# Shaping a nanobody against RlpA

The surface this nanobody covers on the probable endolytic peptidoglycan transglycosylase RlpA is mostly loop. It offers exposed backbone around two glycines, several hydrophobic side chains and a pair of positive charges.

Target sequence: MRRIFLISALIFLASCAPGGHQWVEYGIASWYGPGFHGRRTASGEVFDMYKLTAAHNHLPFGTIVEVTNLENGKKVTVRINDRGPHKRGRIIDLSYRAAQKIGLIGPGLARVRVRVLKWGKRP

Starting nanobody (VHH): EVQLVESGGGLVQAGGSLRLSCVASGIDIEDNFLAWYRQPPGNERDWVATIFFEMIYYADSVKGRFTVSRDNAKNTLYLQMNSLEPEDTATYYCWDMENDIWGQGTLVTVSS

Structure prediction before any mutation:
Amino acid sequence: MRRIFLISALIFLASCAPGGHQWVEYGIASWYGPGFHGRRTASGEVFDMYKLTAAHNHLPFGTIVEVTNLENGKKVTVRINDRGPHKRGRIIDLSYRAAQKIGLIGPGLARVRVRVLKWGKRP
Amino acid sequence: EVQLVESGGGLVQAGGSLRLSCVASGIDIEDNFLAWYRQPPGNERDWVATIFFEMIYYADSVKGRFTVSRDNAKNTLYLQMNSLEPEDTATYYCWDMENDIWGQGTLVTVSS
């Protein structure tokens, strides 16, 4: 029986920030499991677990996002350089270093808010 | 095929102890990231504890009261729960991160 709550839609919240284009998504984050370090990402970049990067299914490569762990309030800024996690309800996989900064290593999963800070230039 | 089966749940009085077991097949528990989660009635799943090689992590709410361990010969993960409180009432699940496999859960009820 699955216990992970499914957040299936991109949620575009109209924020009071100037410009009016705030992209925000809620869902479950995880981090890259052991053994992924050194593998090539979907962007062609080699995955370095110590860099602040993440996988997202749709955001352009190079996009900078703020990821907030809603269970403890901690935040980290990461660059999208990979695709995944391709699992229902899961919206982002963080590098080890990014997961470490928001207390995600031990739990392995957390509810997060993903907010675009700067859009990437897709190749 | 990876399977995880929890057991050891039941009714216990506040202040009491229980030991939960999670028997694994299809993986070696020694090599995998394994976690205990719990789902209180009507609430979301909460992380409890994790073991990965020699690294052990606990949620603040259980630190000092719960202990995770494993028996590699039996391919079994344990959760020793001491000084149980009514808020520990939940269905407890074990989770294998690498394969994203959950057990079916075991219910723990702590009465006051």

Numbering is sequential along each chain, with no antibody scheme. Target residues are labelled as such, and all others are the nanobody's. At the start, framework residues Y37 and W47, with T50 in CDR2, hydrogen-bond to the backbone of the target's I105–L109 loop.

All structures and binding changes here are computed, and none has been checked by measurement. Each design is compared with the current lead, the best so far.

## Design 1: F52->P

The F52->P mutation is predicted to reduce affinity sharply. In CDR2, F52 rests against target P34, and with proline no reliable complex emerges. Proline removes the aromatic ring and restricts the backbone, and either could be responsible.

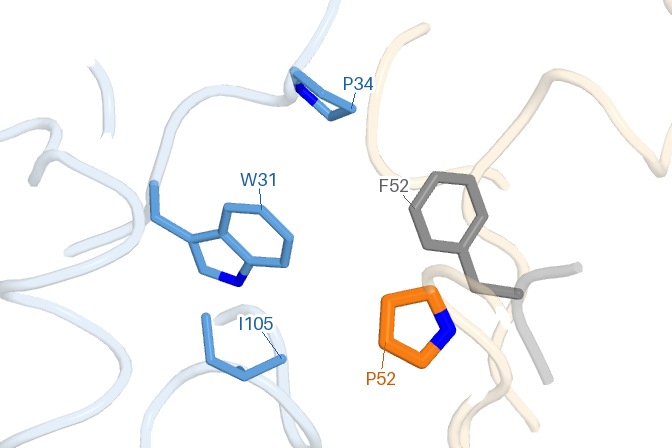
F52->P near target W31, P34 and I105, with the old side chain gray, the new one orange and target residues blue. Dashes in these pictures mark polar contacts in a single prediction; the text goes by what most predictions agree on, which may be fewer bonds.

## Design 2: F33->L

According to the prediction, the F33->L variant binds worse than the current lead. F33 in CDR1 touches target W31, I105 and G108, whereas leucine keeps only target W31, apparently failing to reach the loop. D100 also stops packing against target K87.

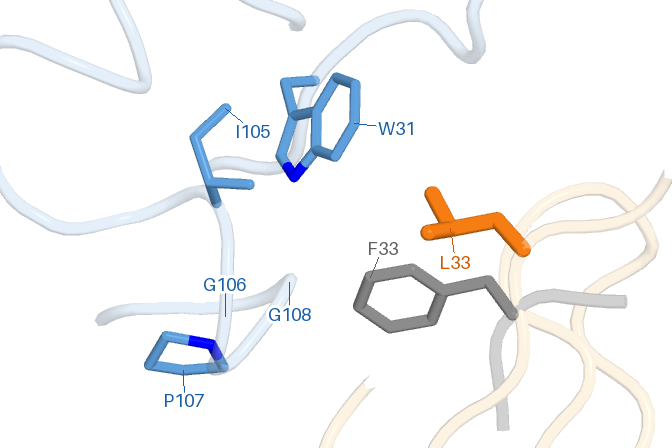
F33->L beside target W31 and I105–G108.

## Design 3: W95->Y + E98->M

W95->Y + E98->M probably makes a far worse binder, as modelled. In CDR3, W95 lies against target G108 and L109, while E98 only grazes target P34. The variant cannot be placed confidently. Shrinking the large ring is a plausible cause, but the mutations are not separated.

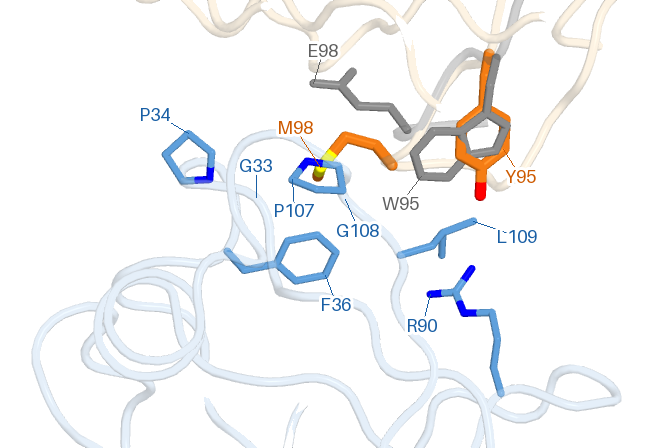
W95->Y + E98->M with target P34, G108 and L109.

## Design 4: D100->Q

D100->Q is expected to be highly detrimental relative to the current lead. D100 in CDR3 forms salt bridges with target K87 and R90. Glutamine gives no dependable binding arrangement, perhaps because it loses the charge and offers little in return.

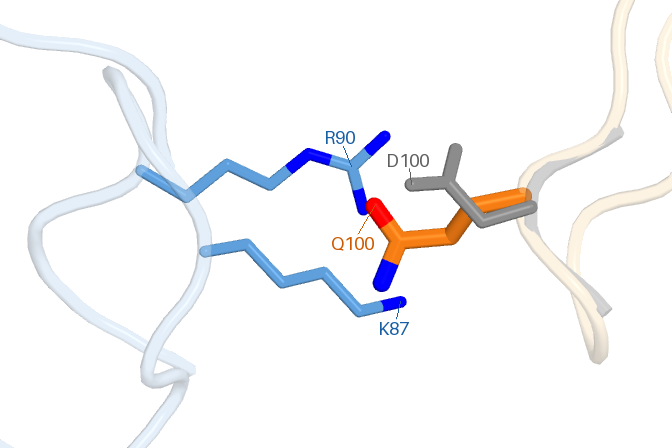
D100->Q, overlaid on the earlier pose, with target K87 and R90.

## Design 5: Y57->E

The Y57->E mutation lowers predicted affinity. Y57 in CDR2 covers target I105 and G106, but glutamate retains only the glycine contact, presumably being a poor partner for a hydrophobic isoleucine. M55 now touches target I105, while D100 loses its salt bridge to target K87.

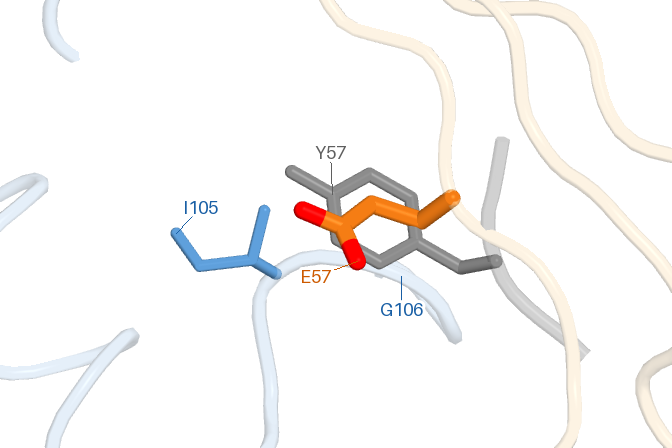
Y57->E beside target I105 and G106.

## Design 6: E98->F

The E98->F variant is computed to bind better than the current lead. Glutamate only brushes target P34, and phenylalanine makes no persistent contact, so the contacts do not explain the gain. F98 is carried forward.

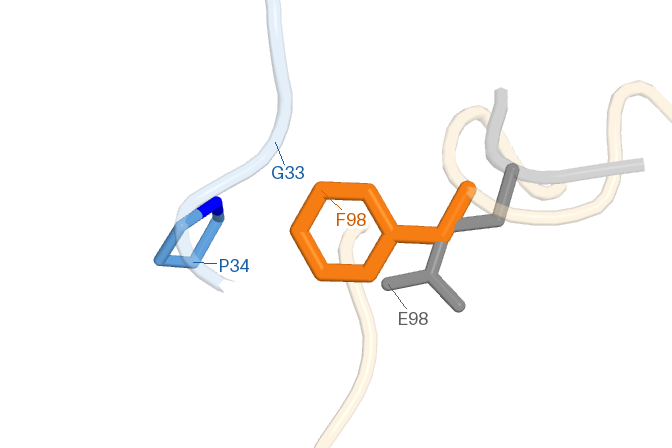
E98->F near target G33 and P34.

## Design 7: D100->L

D100->L yields what is predicted to be a much poorer binder. Leucine is close to aspartate in size but cannot form the salt bridges to target K87 and R90, which may be why no convincing complex appears.

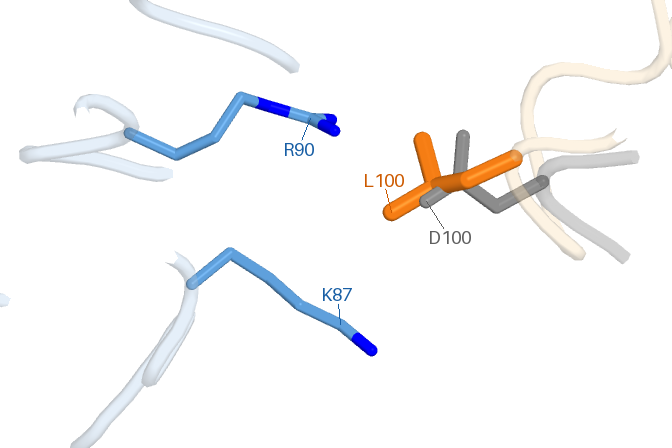
D100->L with target K87 and R90.

## Design 8: Y57->H

Relative to the current lead, Y57->H is expected to harm binding severely. Histidine keeps target G106 but loses target I105, which M55 contacts instead. A smaller, more polar ring seems an inadequate replacement for tyrosine.

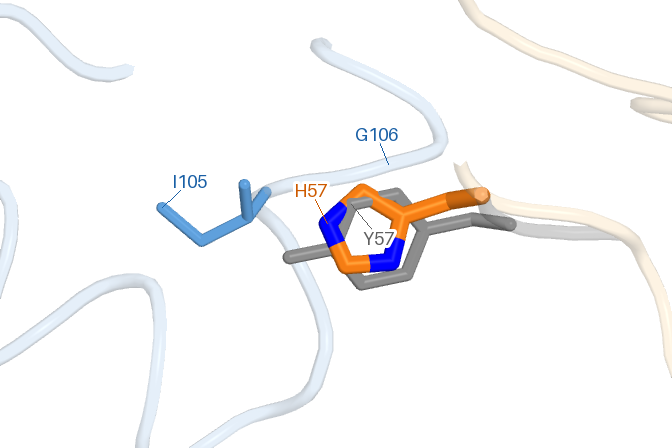
Y57->H beside target I105 and G106.

## Design 9: M55->E

The M55->E mutation enhances predicted affinity. M55 in CDR2 has no lasting contact, whereas glutamate lightly touches target Y96 and I105, and F52 gains packing against target W31. The benefit may therefore be partly indirect. E55 joins F98 in the lead.

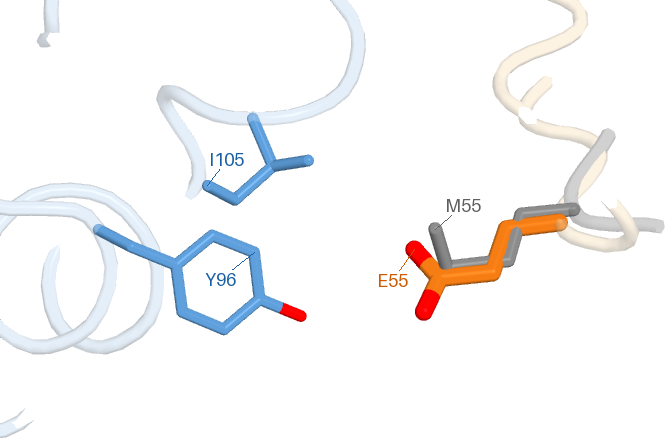
M55->E near target Y96 and I105.

## Design 10: Y57->R + W95->N

According to the prediction, Y57->R + W95->N binds far worse than the current lead. Y57 covers target I105 and G106, and W95 covers target G108 and L109. With both rings replaced by polar groups, placement becomes uncertain, plausibly because both ends of the loop lose their packing.

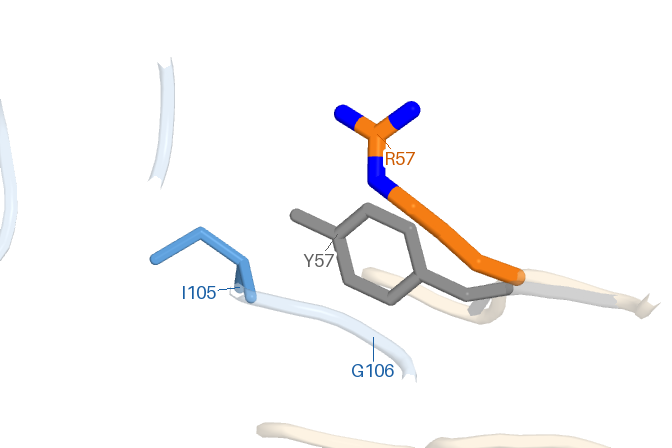
Y57->R, overlaid on the earlier pose, with target I105 and G106.

## Design 11: Y57->K

Y57->K is modelled as a much weaker binder. Tyrosine's packing against target I105 and G106 gives way to an unresolved interface. A flexible, charged chain probably cannot replace that broad ring, and neither charge has suited this position.

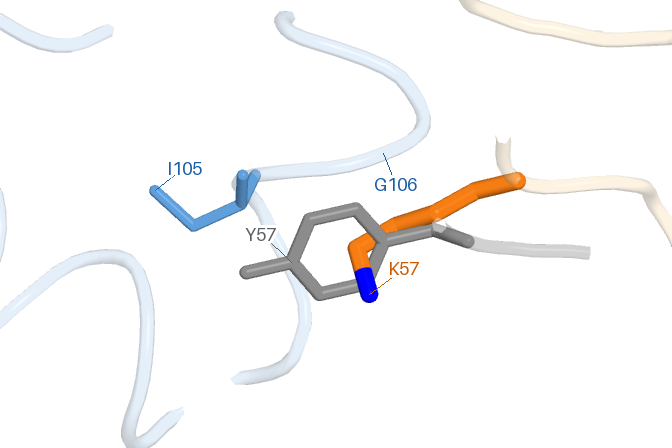
Y57->K with target I105 and G106.

## Design 12: E55->W

E55->W is expected to be strongly detrimental to binding. Glutamate's light touch on target Y96 and I105 disappears, and tryptophan finds no stable partner. F52 also loses target W31, and F98 loses the contact it has by now made with target P34. The added bulk may unsettle these other residues.

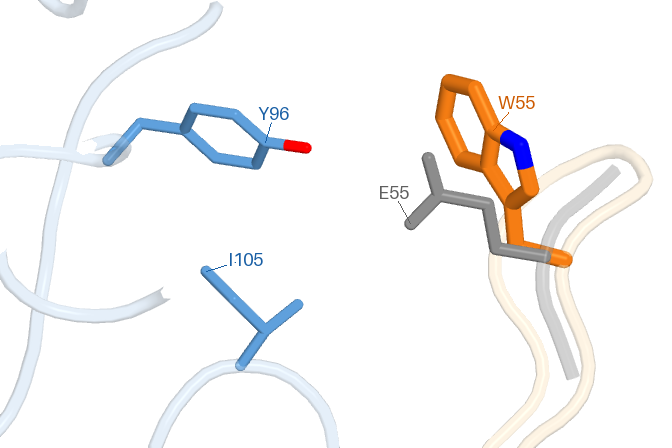
E55->W near target Y96 and I105.

## Design 13: M97->N + F98->S

Together, M97->N + F98->S greatly reduce computed affinity. In the lead's CDR3, M97 sits against target W31 and G108, and F98 against target G33 and P34. The smaller, polar pair yields no trustworthy complex. Lost hydrophobic packing is a likely reason, though neither mutation can be singled out.

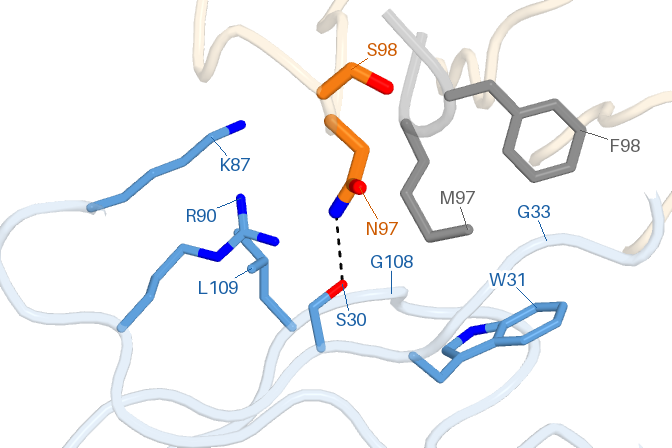
M97->N + F98->S with target W31, G33 and G108.

## Design 14: W95->Y + M97->Q

The W95->Y + M97->Q variant is predicted to bind far worse than the current lead. The original pair covers target W31, G108 and L109, while the variant has no well-defined placement. Both designs containing Y95 fare badly, which casts suspicion on it without isolating it.

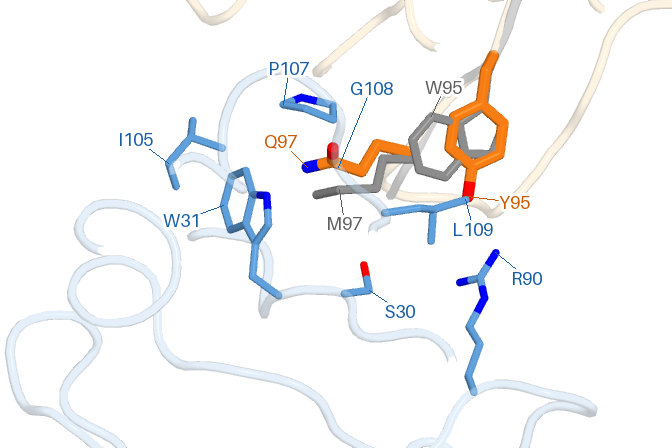
W95->Y + M97->Q, overlaid on the earlier pose, with target W31, G108 and L109.

## Design 15: F53->W + D100->W

F53->W + D100->W is probably a neutral change, by the prediction. In CDR2, W53 turns a glancing contact with target P34 into real packing. W100 gives up the salt bridges but lies against target I28, S30, R90 and L109. New packing at either site may offset the lost charge pairing. Neither mutation is kept.

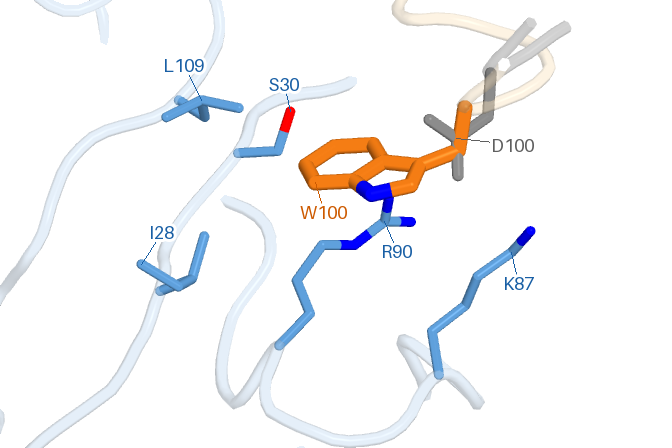
D100->W among target I28, S30, K87, R90 and L109.

## Design 16: F33->H

F33->H is expected to benefit binding relative to the current lead. Here F33 contacts target W31, G106 and G108. Histidine preserves packing with target W31 and adds hydrogen bonds to the backbone of target I105 and G106, while F52 gains contact with target I105. A ring bearing polar nitrogens seems to suit this exposed backbone in a way that phenylalanine and leucine cannot. H33 is carried forward.

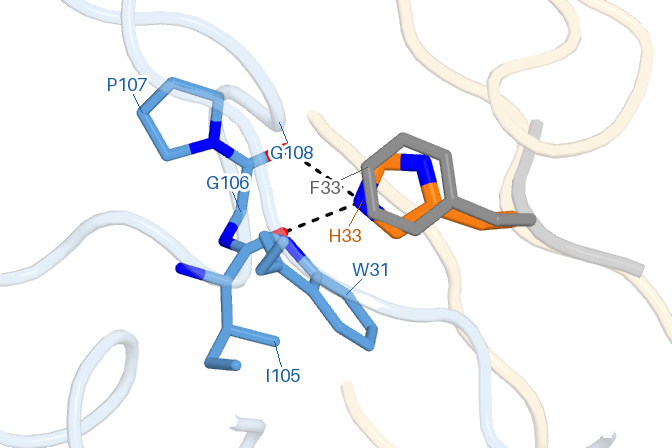
F33->H beside target W31 and I105–G108.

## Design 17: F52->W + F53->R

The F52->W + F53->R mutations raise predicted affinity. F52 touches target W31 and I105, and the larger tryptophan keeps both while adding target P34 and Y96. F53 has no consistent contact, and arginine only skims target P34. The contacts point toward W52, but its contribution is not tested alone. Both enter the lead.

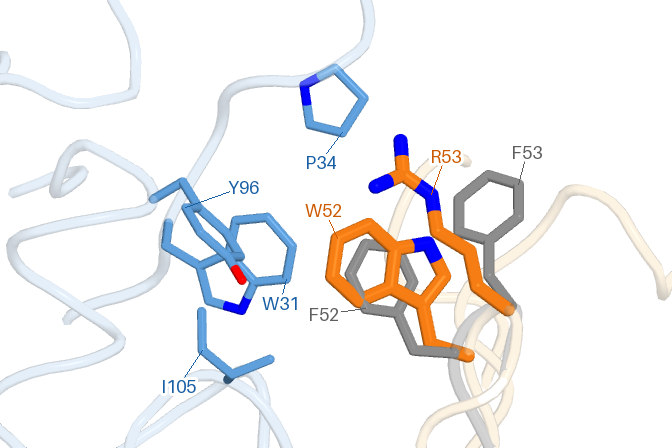
F52->W + F53->R with target W31, P34, Y96 and I105.

## Design 18: W95->A

According to the prediction, the W95->A variant binds far worse than the current lead. Alanine loses tryptophan's contacts with target G108 and L109, and the nanobody shifts. M97 leaves target W31 and G108 for target L109, and F98 loses target P34. E55 gains packing and a hydrogen bond with target Y96, evidently too little to compensate. W95 thus appears to position the wider interface.

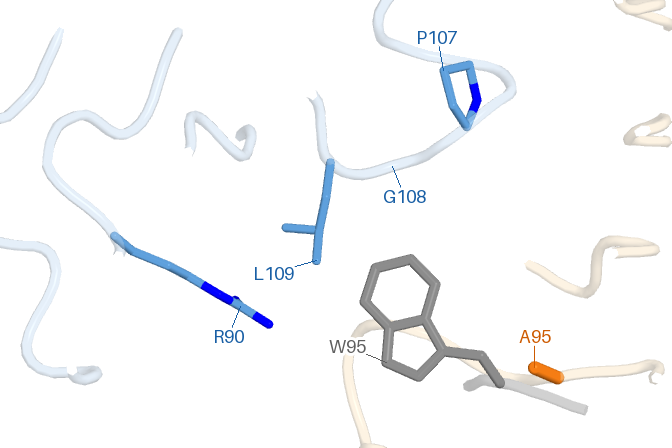
W95->A with target R90 and P107–L109.

## The resulting nanobody

Design 17 is the best overall, carrying F33->H + F52->W + F53->R + M55->E + E98->F. It is predicted to bind far better than the start, with a confidently modelled interface.

Final sequence: EVQLVESGGGLVQAGGSLRLSCVASGIDIEDNHLAWYRQPPGNERDWVATIWREEIYYADSVKGRFTVSRDNAKNTLYLQMNSLEPEDTATYYCWDMFNDIWGQGTLVTVSS

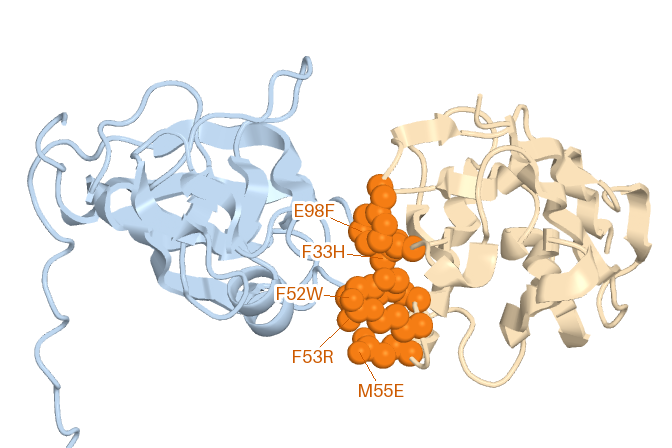
The whole final complex, with the target pale blue, the nanobody pale orange and side chains that differ from the start as orange spheres.

## What this target wants

The predictions favor a binder that meets the target's I105–L109 loop with both hydrogen bonds and broad rings. H33, Y37, W47 and T50 bond to its backbone, although only position 33 is varied here. Tyrosine at 57 and tryptophan at 95 cover its two ends.

Around target W31 and P34, they favor large hydrophobic side chains, supplied by W52, M97 and F98. Glutamate is preferred at the peripheral position 55. Aspartate at 100 pairs with target K87 and R90, and tryptophan there breaks even when accompanied by W53.

The predictions argue against proline at 52, leucine at 33, tryptophan at 55, histidine or charged residues at 57, and glutamine or leucine at 100. They also disfavor shrinking W95 or making 97 and 98 small and polar together.